The binder covers a patch of strands and an adjoining loop on a KTSC domain-containing protein from Alphaproteobacteria. Leucine, proline, valine and tyrosine side chains make this surface largely hydrophobic, with charged residues alongside.

Target sequence: MKKYLIAAAISLVTSNALAVSRYEITNVTCETVQALIRTEGEVILVYRSSGILGLPIYDRYVLGQQYCMSGEVARGAGVPTVDKKYCPVRKCVESEIFRAR

Starting binder, an 82-residue helical miniprotein: SSLKERIKEIVRRLFERLLRRAKSSRIKRIVERILSELLDYIEEFYRRAANKNGEVDPEALKIMLEALAERYRKVAKMVAAD

The two are predicted to dock like this:
């Protein structure tokens, strides 16, 4: 009886562990952001735009090409962190080859 | 019909009211520019955050709505000072 409940609980936790983690990075160092991406493979980052309106940005960043869909490429990008205006990360973007078709 | 389009319509109506209250042509142009930028921001936020069904989770939606409300209050204050 208890063995089936433990197995069901593990399954539920495993399902929840597949969700992409979200981090607000205003007060997080670049080293920490990059370590999160290396460890988890993909994350959602939340931060303020440097533009006129300072609106929050909510976007997905990836370790590399293996986290992108068919027709996308992992491109270099920057996010602002507490210690750098441009913390190098990667994000998936639509390939120019598919668009040029 | 969709939640995104309903939010855009509410924002549009609120800013159109601000446009009618604005006195100077300079303030009217600023309000129009900000409205255009907010409508584009809603589209981009949904493009980035929505799942394949077009749904944005409640925490992401809260982030966007709070940003829109803050911007509205700032613009309304500017119009009132006109």

At the start, the binder's second helix runs along target Leu53, Leu55, Pro56, Tyr58 and Asp59, while its third helix meets target Val46, Leu53, Pro56 and Tyr58. All structures and shifts in binding described here are computed, and none has been checked by measurement. Each design changes the current lead, initially the starting binder.

Changing glutamate 37 to lysine, tyrosine 41 to leucine and alanine 67 to glycine is expected to reduce affinity greatly. The original residues touch target Leu53, Leu55 and Pro56, and the variant cannot be placed reliably. Leucine cannot make the tyrosine's hydrogen bond to the target's Pro56 backbone, which may contribute.

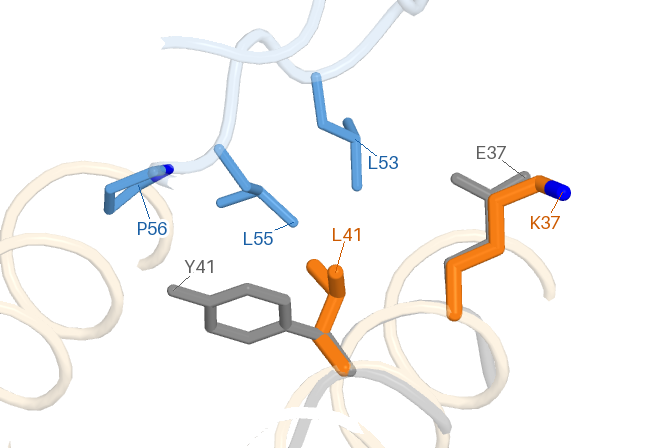
Tyrosine 41 to leucine and glutamate 37 to lysine, overlaid on the earlier pose, with old side chains gray, new ones orange and target Leu53, Leu55 and Pro56 blue. Only one of the repeated predictions is pictured each time, with dashes for its possible hydrogen bonds; only those that persist from model to model count as bonds in the text.

With tyrosine 41 to tryptophan alone, the binder is predicted to bind far more tightly. Both rings rest against target Leu55 and Pro56 and hydrogen-bond to the proline's backbone. The larger indole probably covers this hydrophobic spot more fully while still supplying a donor. This design becomes the current lead.

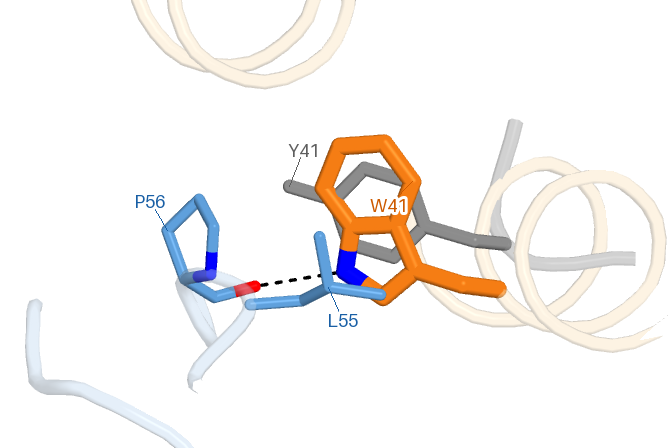
Tyrosine 41 to tryptophan, beside target Leu55 and Pro56.

Glutamate 59 to lysine, glutamate 70 to lysine and arginine 71 to glutamine together weaken the modelled interaction. The lysines sit near target Arg22 and Arg48 respectively, suggesting charge repulsion. Binder Gln71 keeps the hydrogen bond to the target's Leu53 backbone, but binder Asp57 loses its bond to target Tyr58.

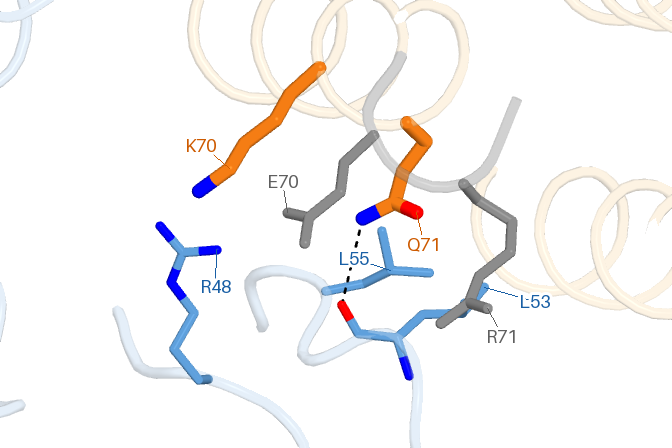
Arginine 71 to glutamine and glutamate 70 to lysine, with target Arg48, Leu53 and Leu55.

After arginine 17 to glutamate, arginine 48 to histidine and arginine 71 to glutamine, predicted binding is essentially unchanged. Binder His48 gives up a salt bridge to target Asp59 but also removes a positive charge near target Lys91, and these effects may cancel. Binder position 17 makes no lasting contact. The current lead stays.

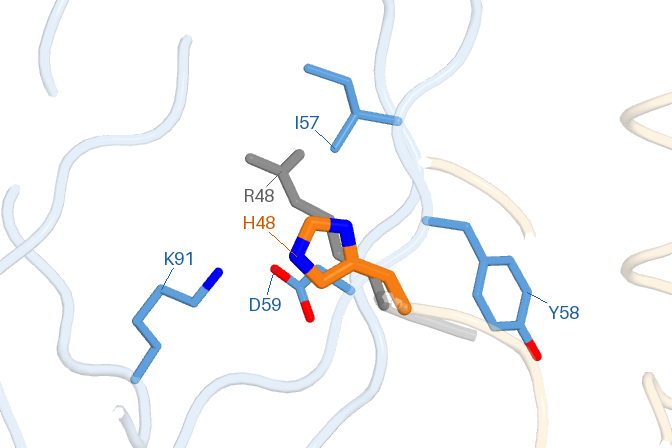
Arginine 48 to histidine, near target Asp59 and Lys91.

The single change of isoleucine 63 to glutamine is expected to reduce affinity sharply. The isoleucine, on the third helix, nestles against target Val46, Pro56 and Tyr58, and with glutamine no dependable pose emerges. A polar amide is probably costly to bury there.

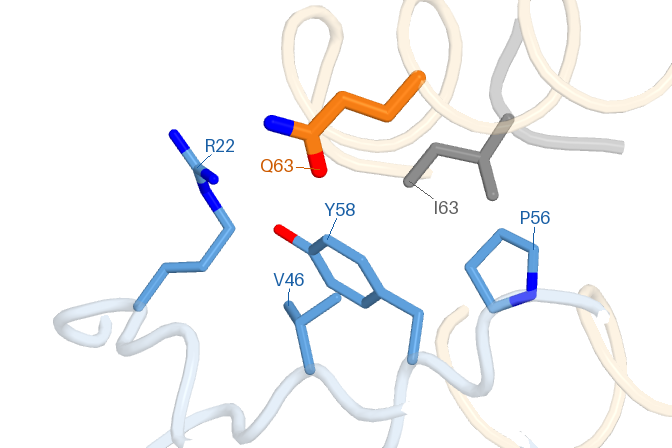
Isoleucine 63 to glutamine, among target Val46, Pro56 and Tyr58.

Combining arginine 48 to histidine, lysine 62 to alanine and arginine 71 to glutamine leaves predicted binding about the same. The histidine again touches target Asp59 without a salt bridge, and binder position 62 has no steady partner. Binder Asp57 loses its hydrogen bond to target Tyr58 with no evident net cost. The design is not kept.

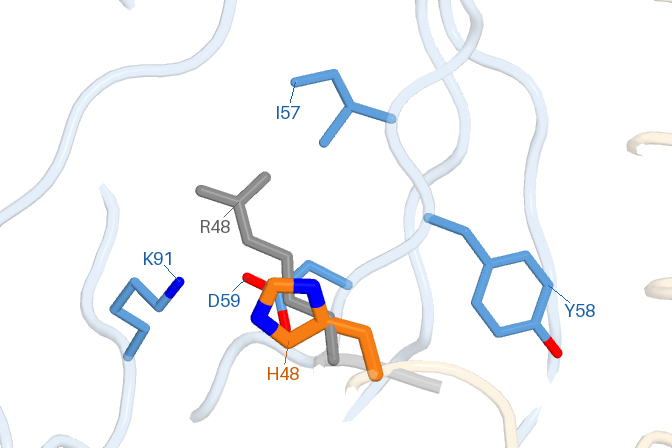
Arginine 48 to histidine, with target Ile57, Tyr58, Asp59 and Lys91.

A design with isoleucine 34 to valine, alanine 49 to methionine and glutamate 59 to glutamine is far inferior by the score. The original residues meet target Leu53, Tyr58 and Arg22 respectively. Methionine might crowd the tyrosine, but the variant's placement is too uncertain to single out a cause.

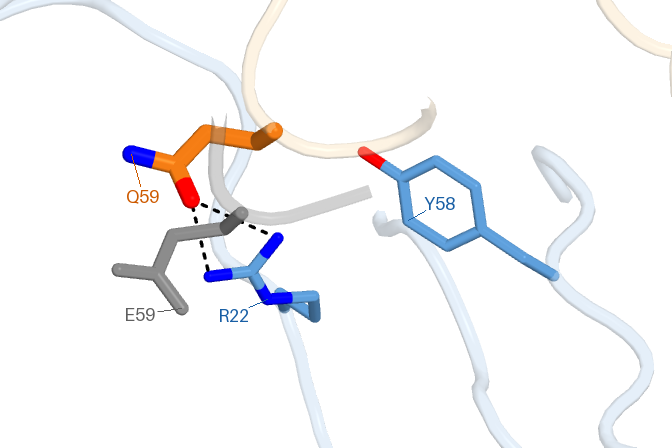
Glutamate 59 to glutamine, near target Arg22 and Tyr58.

Changing aspartate 57 to glutamate, lysine 62 to alanine and arginine 71 to glutamine is expected to enhance affinity. Glu57, in a binder loop, retains the hydrogen bond to target Tyr58. Binder Gln71 still bonds to the target's Leu53 backbone but now leans on target Leu55. The latter two changes have appeared in a neutral design, so glutamate's longer reach may be what helps, though it is not tested alone. All three enter the current lead.

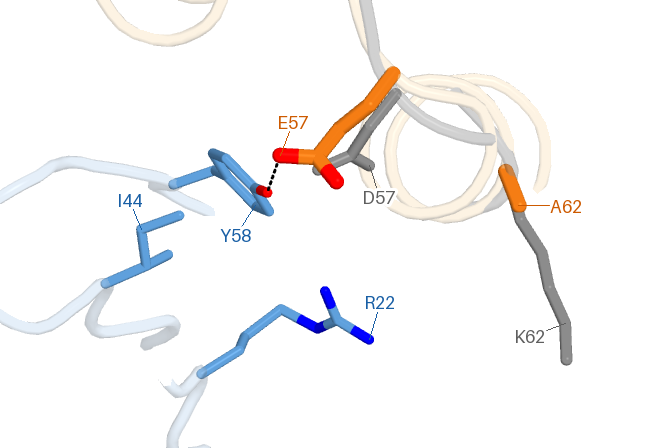
Aspartate 57 to glutamate and lysine 62 to alanine, with target Arg22, Ile44 and Tyr58.

With arginine 48 to tyrosine, alanine 49 to tyrosine and isoleucine 63 to lysine, predicted binding is greatly reduced. No trustworthy complex results. The changes remove the salt bridge to target Asp59, add bulk beside target Tyr58 and put a charge at a hydrophobic contact, any of which could matter.

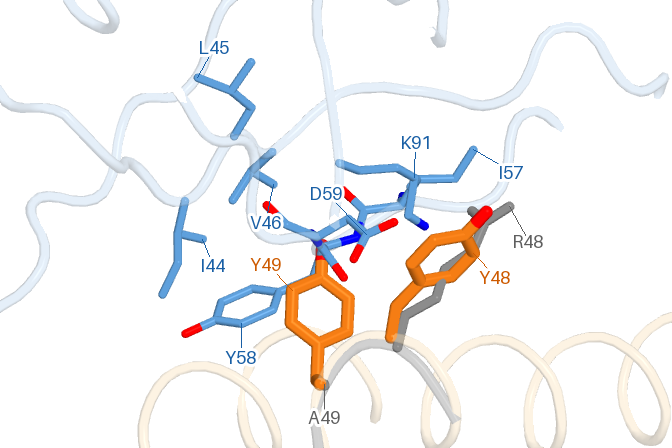
Arginine 48 and alanine 49 to tyrosine, overlaid on the earlier pose near target Tyr58 and Asp59.

The modelled interaction gets much weaker with tryptophan 41 to valine, glutamate 57 to tyrosine and glutamate 59 to glutamine. The binder's position becomes uncertain. Valine offers neither the indole's breadth over target Leu55 and Pro56 nor its hydrogen bond, and the acids facing target Tyr58 and Arg22 disappear too.

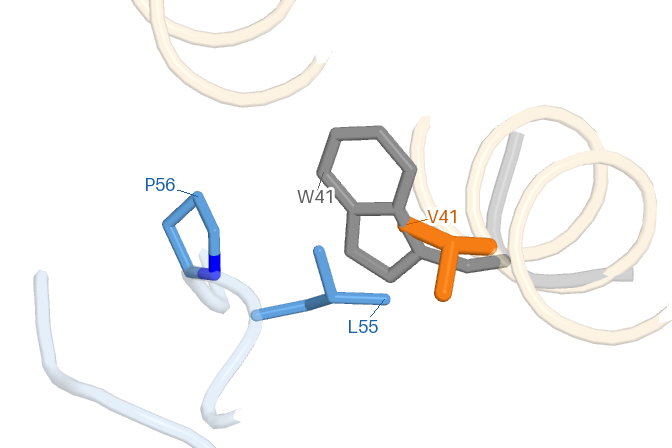
Tryptophan 41 to valine, overlaid on the earlier pose beside target Leu55 and Pro56.

Alanine 60 to phenylalanine, on its own, is expected to reduce affinity substantially. Alanine touches only target Tyr58, whereas the ring also reaches target Arg22 and Val46. Despite other gains in contact, binder Glu59 parts from target Arg22 and binder Ile63 from target Tyr58. The ring seems to displace useful neighbours.

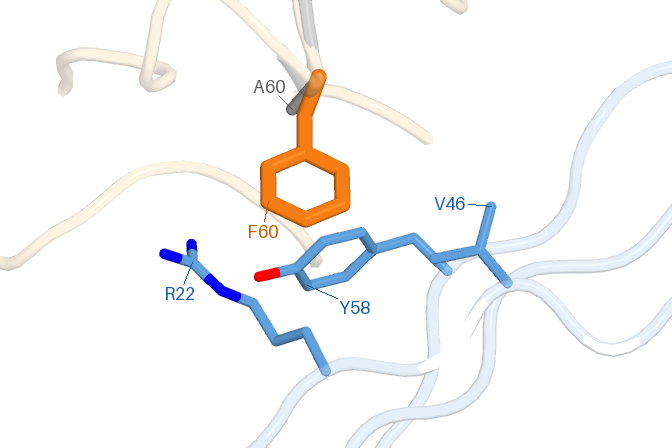
Alanine 60 to phenylalanine near target Arg22, Val46 and Tyr58, with the old binder laid onto the new pose.

A binder carrying glutamate 57 to asparagine, alanine 60 to serine and alanine 67 to phenylalanine is predicted to bind far more weakly. In the current lead, the first two positions meet target Tyr58 and the third meets target Pro56. Phenylalanine may not fit there, but no reliable pose is available to show it.

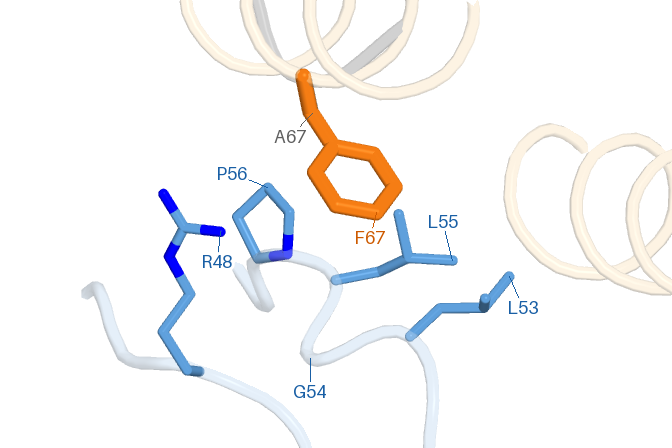
Alanine 67 to phenylalanine, overlaid on the earlier pose near target Leu55 and Pro56.

Phenylalanine 45 to tyrosine, isoleucine 63 to threonine and alanine 67 to proline give a design far inferior by the score. Its binding geometry is unresolved. The first two changes add hydroxyls where nonpolar groups meet target Tyr58, and proline probably distorts the third helix over target Pro56.

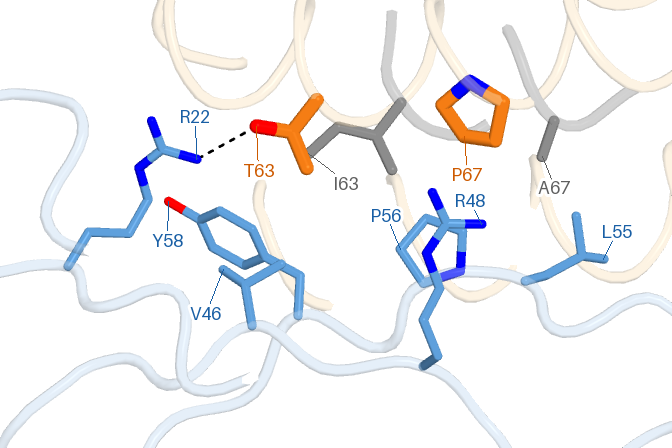
Isoleucine 63 to threonine and alanine 67 to proline, with target Val46, Pro56 and Tyr58.

Changing isoleucine 27 to threonine, alanine 67 to glycine and glutamine 71 to glutamate makes the modelled interaction much weaker. Without alanine's methyl against target Pro56, glycine only grazes the surface. Binder Glu71 touches target Leu53 but loses the backbone hydrogen bond, plausibly because it lacks the donor that arginine and glutamine share. Binder position 27 stays out of contact.

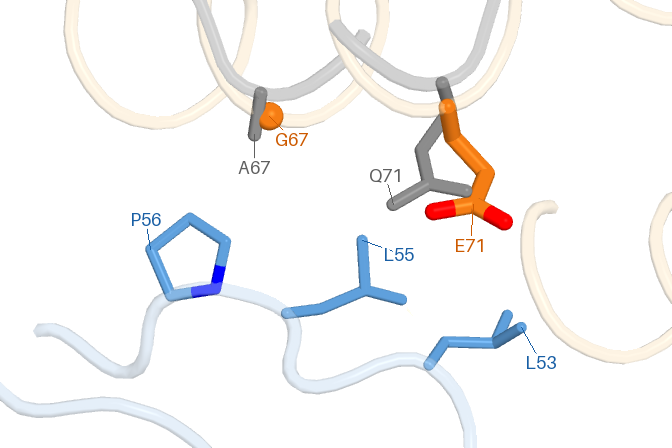
Glutamine 71 to glutamate and alanine 67 to glycine, beside target Leu53, Leu55 and Pro56.

With phenylalanine 15 to tyrosine, isoleucine 27 to valine and arginine 48 to histidine, predicted binding is improved. The histidine trades the salt bridge with target Asp59 for a hydrogen bond and avoids the like charge of target Lys91. Binder Glu37 now reaches target Ile52, and binder Glu44 engages target Ser49 and Ile57, although contacts elsewhere lapse, including binder Glu70's salt bridge to target Arg48. The other two changed residues have no steady target contact, and histidine has appeared in neutral designs, so the credit remains unassigned. This becomes the current lead.

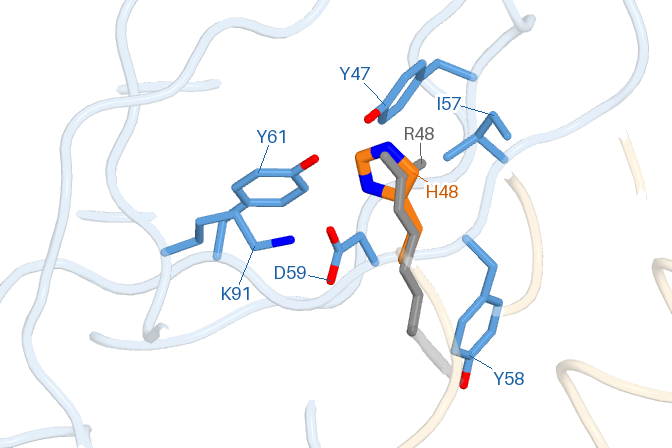
Arginine 48 to histidine, among target Ile57, Asp59, Tyr61 and Lys91.

Tryptophan 41 to phenylalanine, glutamate 59 to arginine and isoleucine 63 to leucine are together expected to reduce affinity greatly. The model finds no convincing arrangement. Phenylalanine has no side-chain donor for the target's Pro56 backbone, and arginine would replace a salt bridge to target Arg22 with likely repulsion.

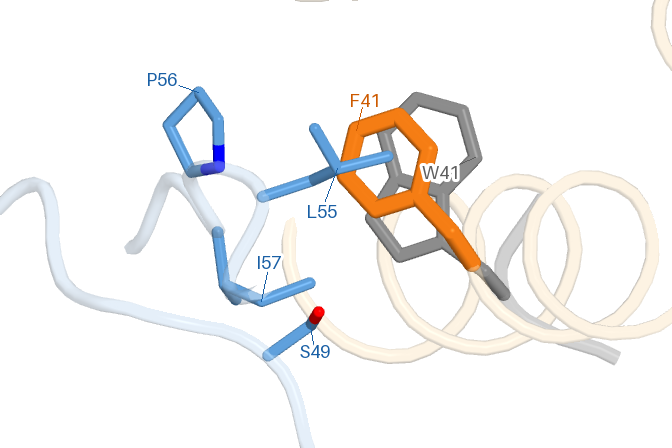
Tryptophan 41 to phenylalanine, beside target Leu55 and Pro56.

After tryptophan 41 to isoleucine, histidine 48 to lysine and isoleucine 63 to phenylalanine, predicted binding is much reduced. Binder Ile41 lacks the hydrogen bond to target Pro56, and binder Lys48 pairs with target Asp59 but approaches target Lys91. The pose shifts: binder Phe63 leaves target Tyr58 for a patch including Glu24, Val46 and Tyr47, while the second helix loses contacts with target Ile52 and Leu53. The new contacts apparently do not compensate.

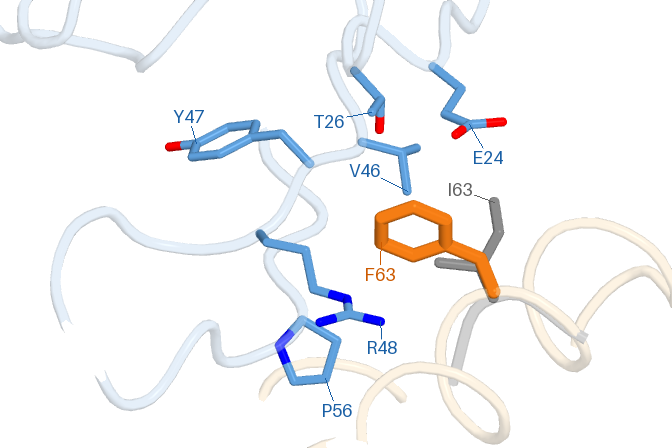
Isoleucine 63 to phenylalanine near target Glu24, Val46 and Tyr47, with the old binder laid onto the new pose.

With glutamate 37 to glutamine, tryptophan 41 to tyrosine and glutamate 44 to alanine, the binder is predicted to bind far more weakly. Binder Gln37 no longer reaches target Ile52, and binder Ala44 loses target Ser49 and Ile57. Tyrosine keeps the tryptophan's partners, but the earlier single change suggests that the smaller ring accounts for part of the loss.

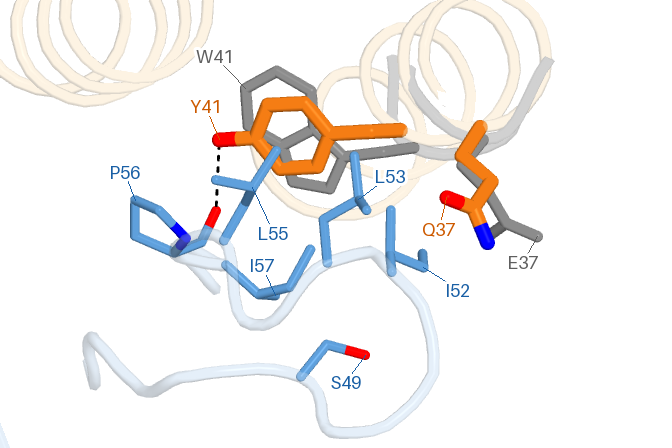
Tryptophan 41 to tyrosine and glutamate 37 to glutamine, with target Ile52, Leu53, Leu55 and Pro56.

The best design overall differs from the start by Tyr15, Val27, Trp41, His48, Glu57, Ala62 and Gln71. It is far superior by the score, and its interface is modelled with confidence.

Final sequence: SSLKERIKEIVRRLYERLLRRAKSSRVKRIVERILSELLDWIEEFYRHAANKNGEVEPEALAIMLEALAEQYRKVAKMVAAD

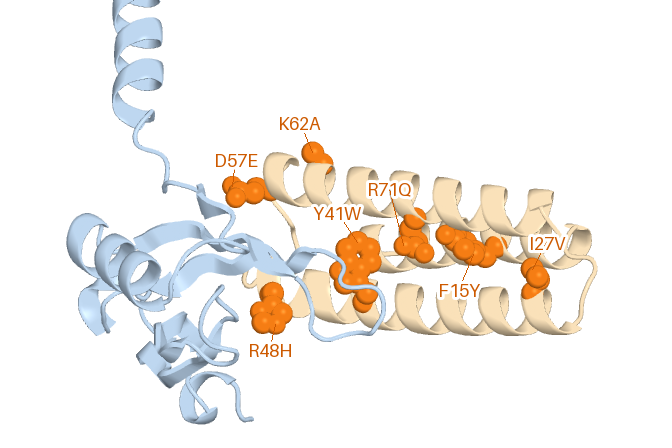
The final complex, with the target pale blue, the binder pale orange and side chains that differ from the start as orange spheres.

The predictions favor close hydrophobic cover of the target from Leu53 to Tyr58. The clearest preference is tryptophan at binder position 41, a broad ring that also hydrogen-bonds to the target's Pro56 backbone. Single changes also support a nonpolar Ile63 and a small Ala60 in the binder. Its Phe45, Ala49 and Ala67 complete this core, though they are tested only in combinations.

Around the core, the favored binder has Glu59 opposite target Arg22, and hydrogen bonds from Glu57, Glu44 and His48 to target Tyr58, Ser49 and Asp59 respectively. Glutamine or arginine suits binder position 71 beside target Leu53. These preferences also rest on combined changes. The predictions argue against positive charges facing the target's arginines, polar residues at binder position 63, bulk at 49, 60 or 67, and glycine or proline at 67.